# Fitting a nanobody to a Bacillota acetyltransferase

The site on this acetyltransferase from Bacillota poses a mixed chemical problem. Acidic side chains lie among hydrophobic ones on its strands, while a helix and a loop add lysines. A nanobody must cover the greasy surface without leaving buried charges unpaired.

Target: MEYKEGKNRIYAVNDEGTEVGEVTFVPTGEDMFIIDHTGVDDVARGQGIAQELVKRAVEKAKTEGKKIIPLCPFAKSEFSKKPEYQAVQADK

Starting nanobody: QVQLQESGGGLVQAGGSLRLSCAVSGITFSAYNMYWYRQAPGKQRELVAIIGTDGIAFYADSAKGRFTISRDNTKNTVYLQMDNLKPEDTAVYYCNAKYELGEYWGQGTQVTVSS

Predicted starting complex, target first:
Amino acid sequence: MEYKEGKNRIYAVNDEGTEVGEVTFVPTGEDMFIIDHTGVDDVARGQGIAQELVKRAVEKAKTEGKKIIPLCPFAKSEFSKKPEYQAVQADK
Amino acid sequence: QVQLQESGGGLVQAGGSLRLSCAVSGITFSAYNMYWYRQAPGKQRELVAIIGTDGIAFYADSAKGRFTISRDNTKNTVYLQMDNLKPEDTAVYYCNAKYELGEYWGQGTQVTVSS
């Protein structure tokens, strides 16, 4: 599984070169982005792809000095479970 | 098949109000965030508002305090209430959804605000 960065998204590509997952962003303000959508192909579910996509979004925020608003239901759940992600969570 | 259909656009005087509707089919509507975008002539399409599955909304700066996004999960419909309209709000307004690995757009509804 290979993870690639696109315009306002990170996506997962399997060994056959097929995109099977993505996390998407909406820039807001100067120093924040919203995680607005996380999608995984039905046949690729249960492989931890969505978890890895959100992890990489958090790493992106840290590298860019930005905060995250986790709006999509999956990202909200991950941020609630993982205190280390809350370090980049926008004030709420 | 995912389908989005906007309605409620039209011509309105500055200071007036409009309510846009977007009927959505082909997805479990309540499970997905919904979006309004707009595109004025000669400009790039820009985000207006997002509404989450839990009803929490985000607005572009140009929409804050004047526009309200809402959803009715029993009707599979998202709304944009636009108040205190200004000529610079003139644009085609688009409903948008993201579903699995796809992104889906309505055909748009024209909003024209005269001075």

All structures and changes in binding here are computer predictions, with no laboratory measurement behind them. Numbering is sequential along each chain, not by an antibody scheme. Each variant is made from the parent, the best design so far, and every replacement is in the nanobody.

At the start, the nanobody's CDR1 loop hydrogen-bonds to target D36. CDR2 covers target I34, I69 and L71 and pairs with target K76, while CDR3 lies near target E22, T24 and H37.

## Y99H

Y99 in CDR3 only grazes target H37. With histidine there, the variant comes out far behind in the prediction. No reliable binding pose emerges, and so slight an original contact does not explain the loss.

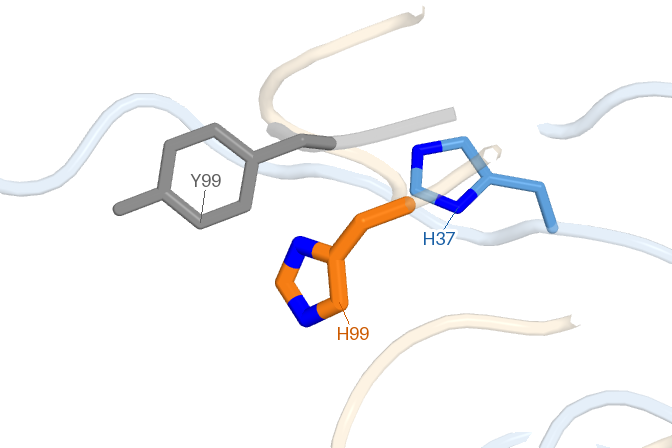
Y99H near target H37, laid onto the parent's pose, with the old side chain gray, the new one orange and target residues blue. Only one of the repeated predictions is pictured each time, with dashes for its possible hydrogen bonds; the text follows the consensus of the predictions, so the two can differ.

## Y35W + L101G

Y35 in CDR1 hydrogen-bonds to the side chain and backbone of target D36, and L101 in CDR3 rests along target residues E19 to E22. The pair is computed to be strongly unfavorable and yields no dependable pose. Tryptophan lacks the hydroxyl and glycine lacks a side chain to pack, so either could be responsible.

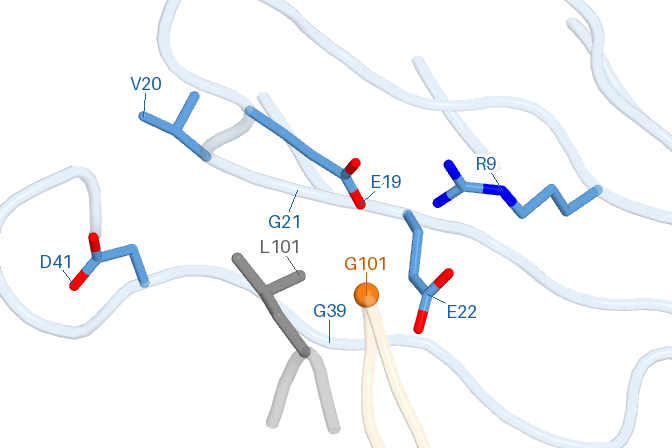
L101G, laid onto the parent's pose, near target R9 and E19 to E22.

## I56D

I56 in CDR2 brushes target L71 and K76. Aspartate comes out ahead in the prediction, and this variant becomes the parent. D56 forms a salt bridge with target K76, which nanobody D54 already engages. The likely gain is that an underused hydrophobic group gives way to a charge that complements its neighbor.

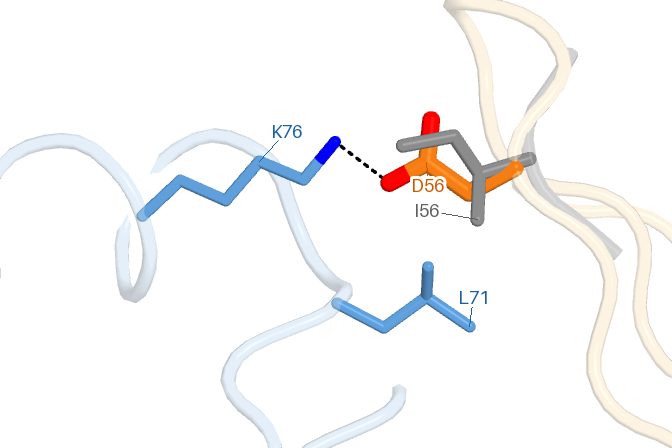
I56D beside target L71 and K76.

## D54F

This replacement puts phenylalanine at D54, the other CDR2 partner of target K76. The prediction places it far behind. F54 finds no lasting contact, and the pose shifts, costing nanobody Y35 and K98 a hydrogen bond each despite some new hydrophobic packing. D56 apparently cannot make up for the missing salt bridge.

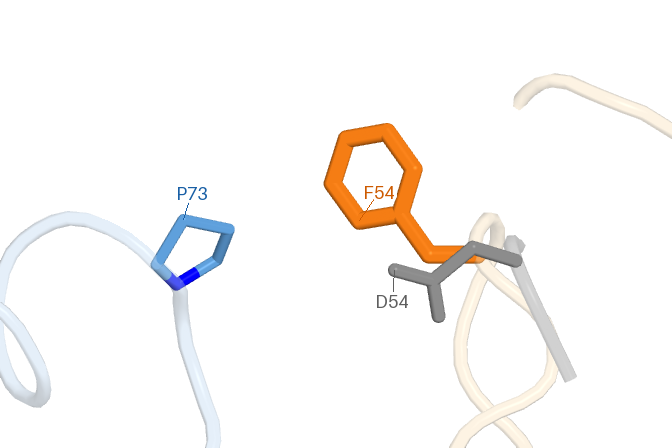
D54F near target P73, with the parent laid onto the new pose.

## F58V + E100G

F58 in CDR2 sits against target I34, I69 and L71. E100 in CDR3 hydrogen-bonds through its backbone to target H37 and pairs with target R45, but lies near the like charge of target D42. Together the replacements are computed to be favorable, and both are carried forward.

V58 keeps the same hydrophobic partners, while G100 hardly meets the target. In a shifted pose, nanobody L47 reaches target V26 and nanobody I50 reaches target I34, though some hydrogen bonds disappear. Less bulk or relief of repulsion may help, but neither replacement can be credited alone.

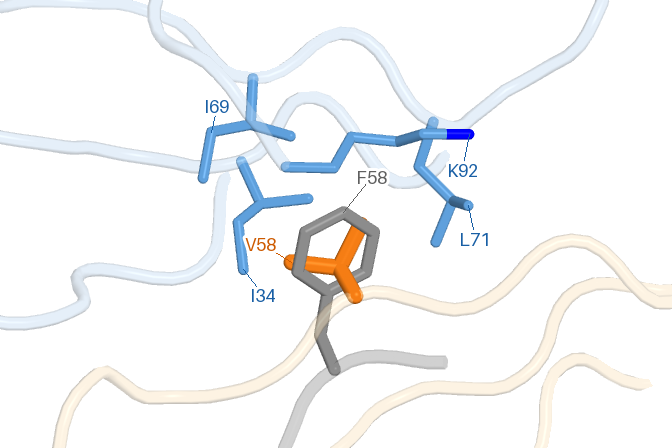
F58V among target I34, I69, L71 and K92.

## D56E + G100M

D56 now leans on target L71 and bridges target K76 and K92, while G100 skims target E22 and H37. Lengthening both leaves the variant far behind in the prediction. E56 keeps the same partners and M100 makes only glancing contacts, so the contacts offer no clear explanation.

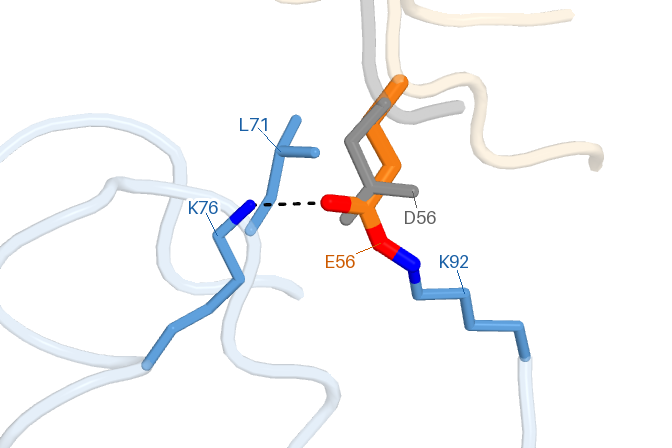
D56E with target L71, K76 and K92.

## N33Q + D54F

N33 in CDR1 hydrogen-bonds to the backbone of target D36, and D54 pairs with target K76. The computed effect is strongly unfavorable, with no trustworthy pose. D54F was already costly alone, so this says little about glutamine.

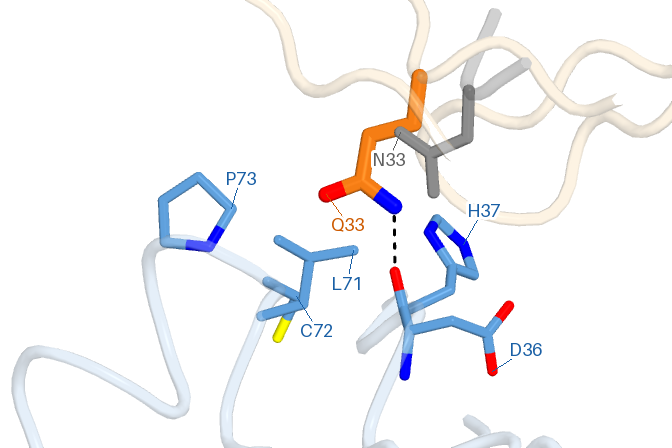
N33Q near target D36, H37, L71 and P73.

## N33D + V58I + G100D

N33 holds the backbone of target D36, V58 covers target I34, I69 and L71, and G100 lies lightly against target E22 and H37. This variant falls far behind in the prediction. It docks differently, with D33 pairing with target K76 and I58 retaining only target L71. Perhaps the added acids fit poorly beside the target's acidic strands and favor another orientation.

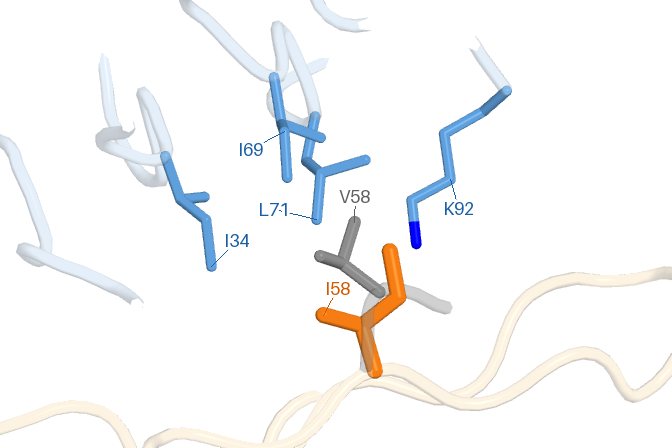
V58I with target I34, I69, L71 and K92.

## G100I

G100, in faint contact with target E22 and H37, becomes a branched hydrophobic residue. The replacement is computed to be highly unfavorable. I100 packs against target V40, but the pose shifts and nanobody D56 loses target L71 and K92. A new contact in one loop seems to be paid for in another.

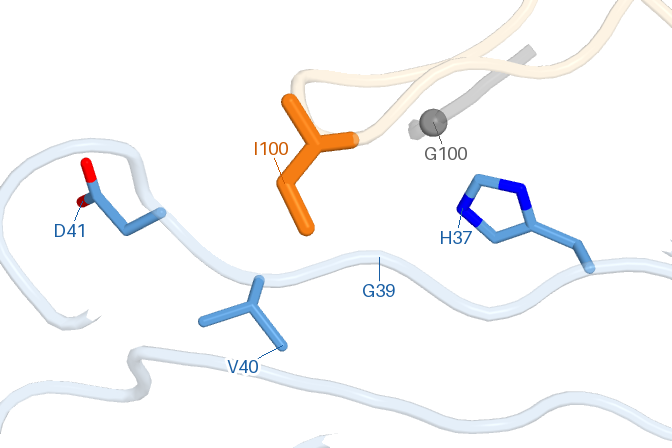
G100I near target H37, G39, V40 and D41.

## D56I + G100E

Starting residues return in place of D56, which bridges target K76 and K92, and G100, which makes little contact. The result comes out far behind in the prediction. I56 forms neither salt bridge, and E100 regains its bond to target H37 but again approaches target D42. The pose shifts, drawing nanobody V58 off target I69 and L71. Poorer charge matching is a plausible cause.

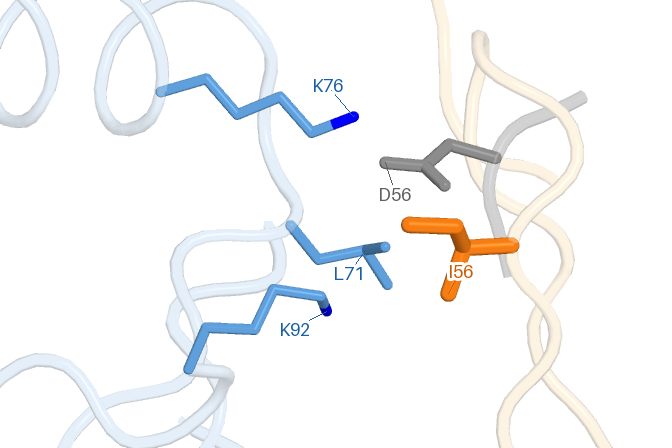
D56I beside target L71, K76 and K92.

## A31D + Y35I + Y99L

In this parent, A31 in CDR1 and Y99 in CDR3 have no persistent target contact, while Y35 packs against and hydrogen-bonds to target D36. The combination comes out ahead in the prediction and becomes the parent.

D31 makes no stable contact, I35 grazes target V26, and L99 grazes target H37. Elsewhere, nanobody K98 settles against target V26 and nanobody L101 against target R9, while nanobody L47 and I50 lose packing. The benefit may be indirect, through the seating of CDR3, and cannot be assigned to one replacement.

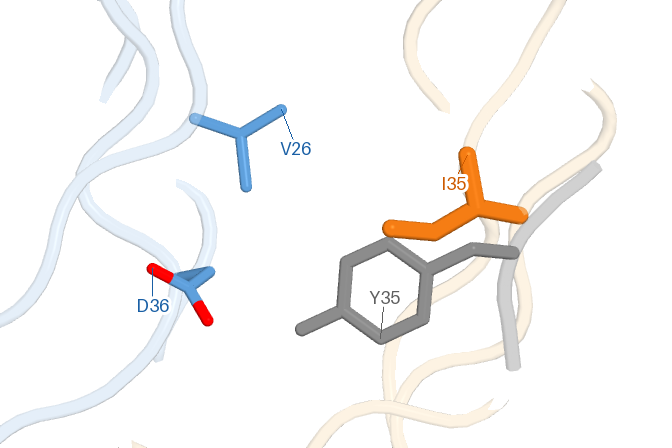
Y35I near target V26 and D36.

## G52S + D56I + G100L

G52 in CDR2 just reaches target L71, D56 pairs with both target lysines, and G100 skims the strands around target H37. The variant is computed to be strongly unfavorable, and its pose is unresolved. Losing the acid and filling the space at two glycines could each contribute.

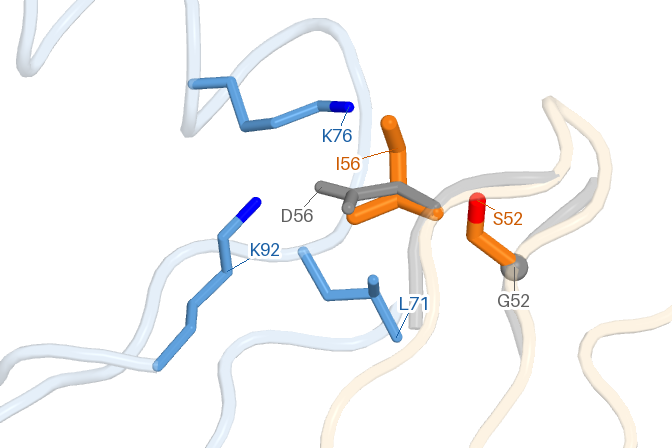
D56I and G52S, laid onto the parent's pose, near target L71, K76 and K92.

## V58I

V58 now rests against target I34, I69 and K92. Isoleucine comes out about level in the prediction, so the parent keeps valine. I58 retains those contacts and adds target L71, suggesting that this patch has room for an extra carbon but does not reward it.

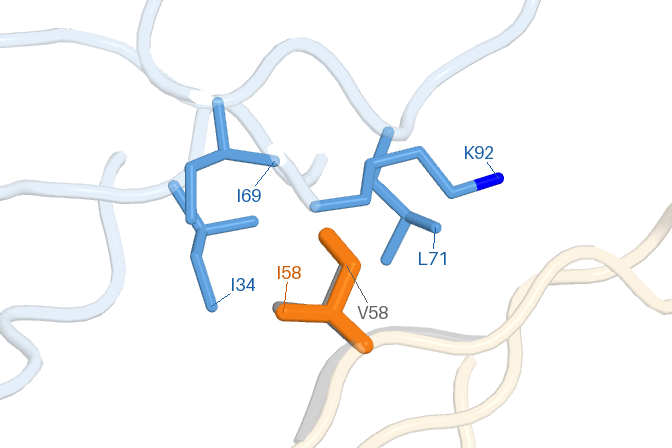
V58I among target I34, I69, L71 and K92.

## G100N

G100 lightly contacts target E22, T24, D36 and H37. The prediction puts asparagine behind, even though N100 packs against target H37 and nanobody L101 gains target T24. Since polar and hydrophobic replacements each lose ground alone, glycine's small size or backbone freedom probably matters here.

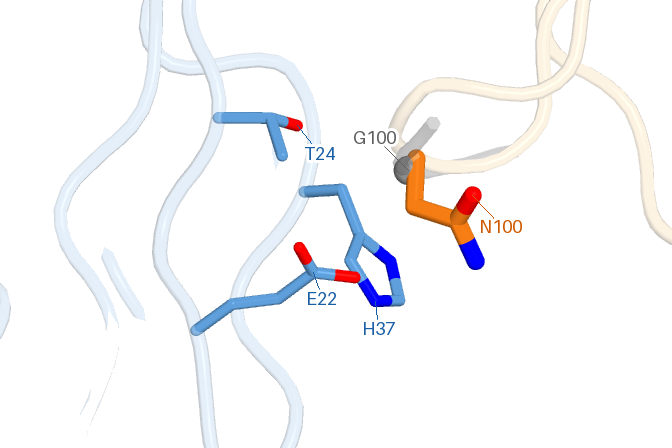
G100N near target E22, T24 and H37.

## I35Y + D56I

I35 scarcely meets target V26, whereas D56 bridges target K76 and K92. Reverting both is computed to be very unfavorable. Y35 recovers a hydrogen bond to target D36, but I56 loses both salt bridges, and the shifted pose gives up CDR3's packing against target V26 and R9. The restored bond apparently cannot offset these losses.

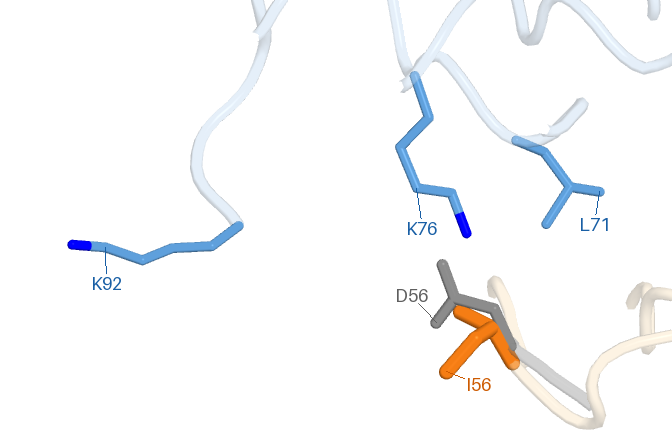
D56I with target L71, K76 and K92.

## I50F + D56E

I50 in CDR2 lies against target L71, as does D56 while pairing with the two target lysines. Enlarging both comes out behind in the prediction. F50 adds target I34 and D36, and E56 preserves both salt bridges. An aromatic ring may screen target D36 from water without pairing its charge, though glutamate could share the cost.

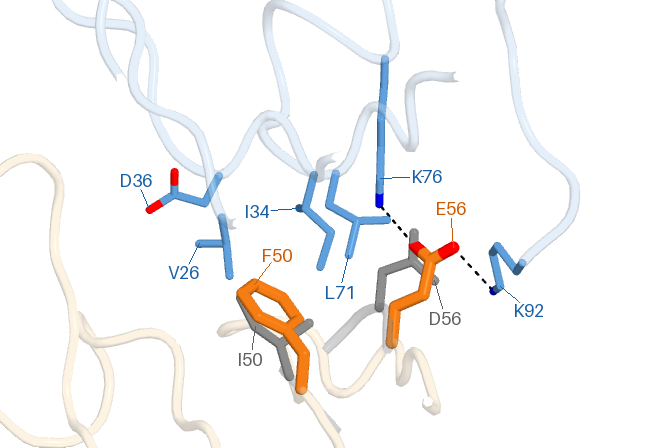
I50F and D56E near target I34, D36, L71, K76 and K92.

## I50W

Tryptophan replaces I50, which packs against target L71. The computed outcome is strongly unfavorable. W50 also reaches target I34 and D36, while nanobody D56 loses its packing with target L71. Read alongside the phenylalanine variant, this suggests that large rings crowd this part of the interface.

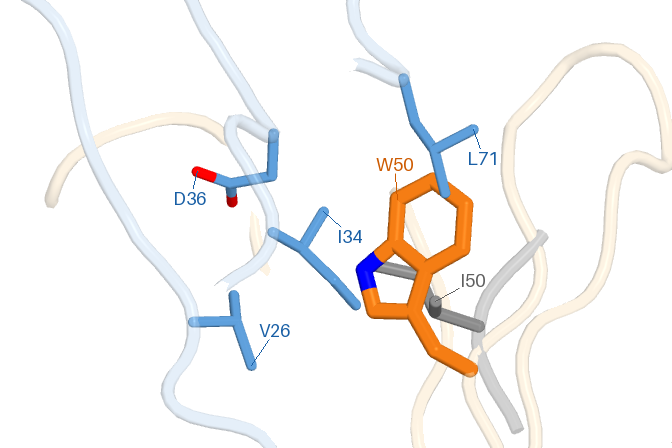
I50W among target V26, I34, D36 and L71.

## The resulting design

The best design carries A31D + Y35I + I56D + F58V + Y99L + E100G. It comes out far ahead of the starting nanobody in the prediction, with a confidently modelled interface.

Final nanobody: QVQLQESGGGLVQAGGSLRLSCAVSGITFSDYNMIWYRQAPGKQRELVAIIGTDGDAVYADSAKGRFTISRDNTKNTVYLQMDNLKPEDTAVYYCNAKLGLGEYWGQGTQVTVSS

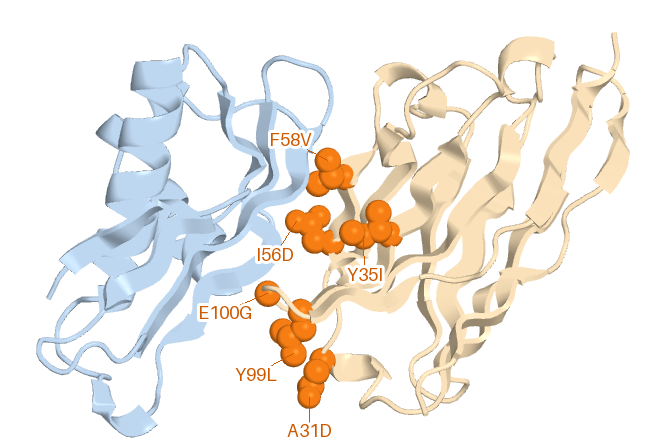
The final complex, with the target pale blue, the nanobody pale orange and side chains that differ from the start as orange spheres.

## What this target wants from a binder

The predictions favor an acidic CDR2, with D54 paired to target K76 and D56 to target K76 and K92. Beside these charges, they favor modest aliphatic side chains: isoleucine at nanobody position 50 against target L71, and valine or isoleucine at 58 against target I34 and I69.

In the final model, nanobody N33 and framework K64 hydrogen-bond to the target backbone at D36 and K92, respectively. Nanobody K98 forms a salt bridge with target D36, and nanobody L101 packs against target R9. None of these four was replaced alone, so their importance is inferred from structure.

The predictions also favor glycine at nanobody position 100. They disfavor removing either CDR2 aspartate, placing a large ring at 50 and, in the starting design, histidine at 99. Extra contacts are a poor guide here unless the charge pairing and the fit of neighboring residues survive.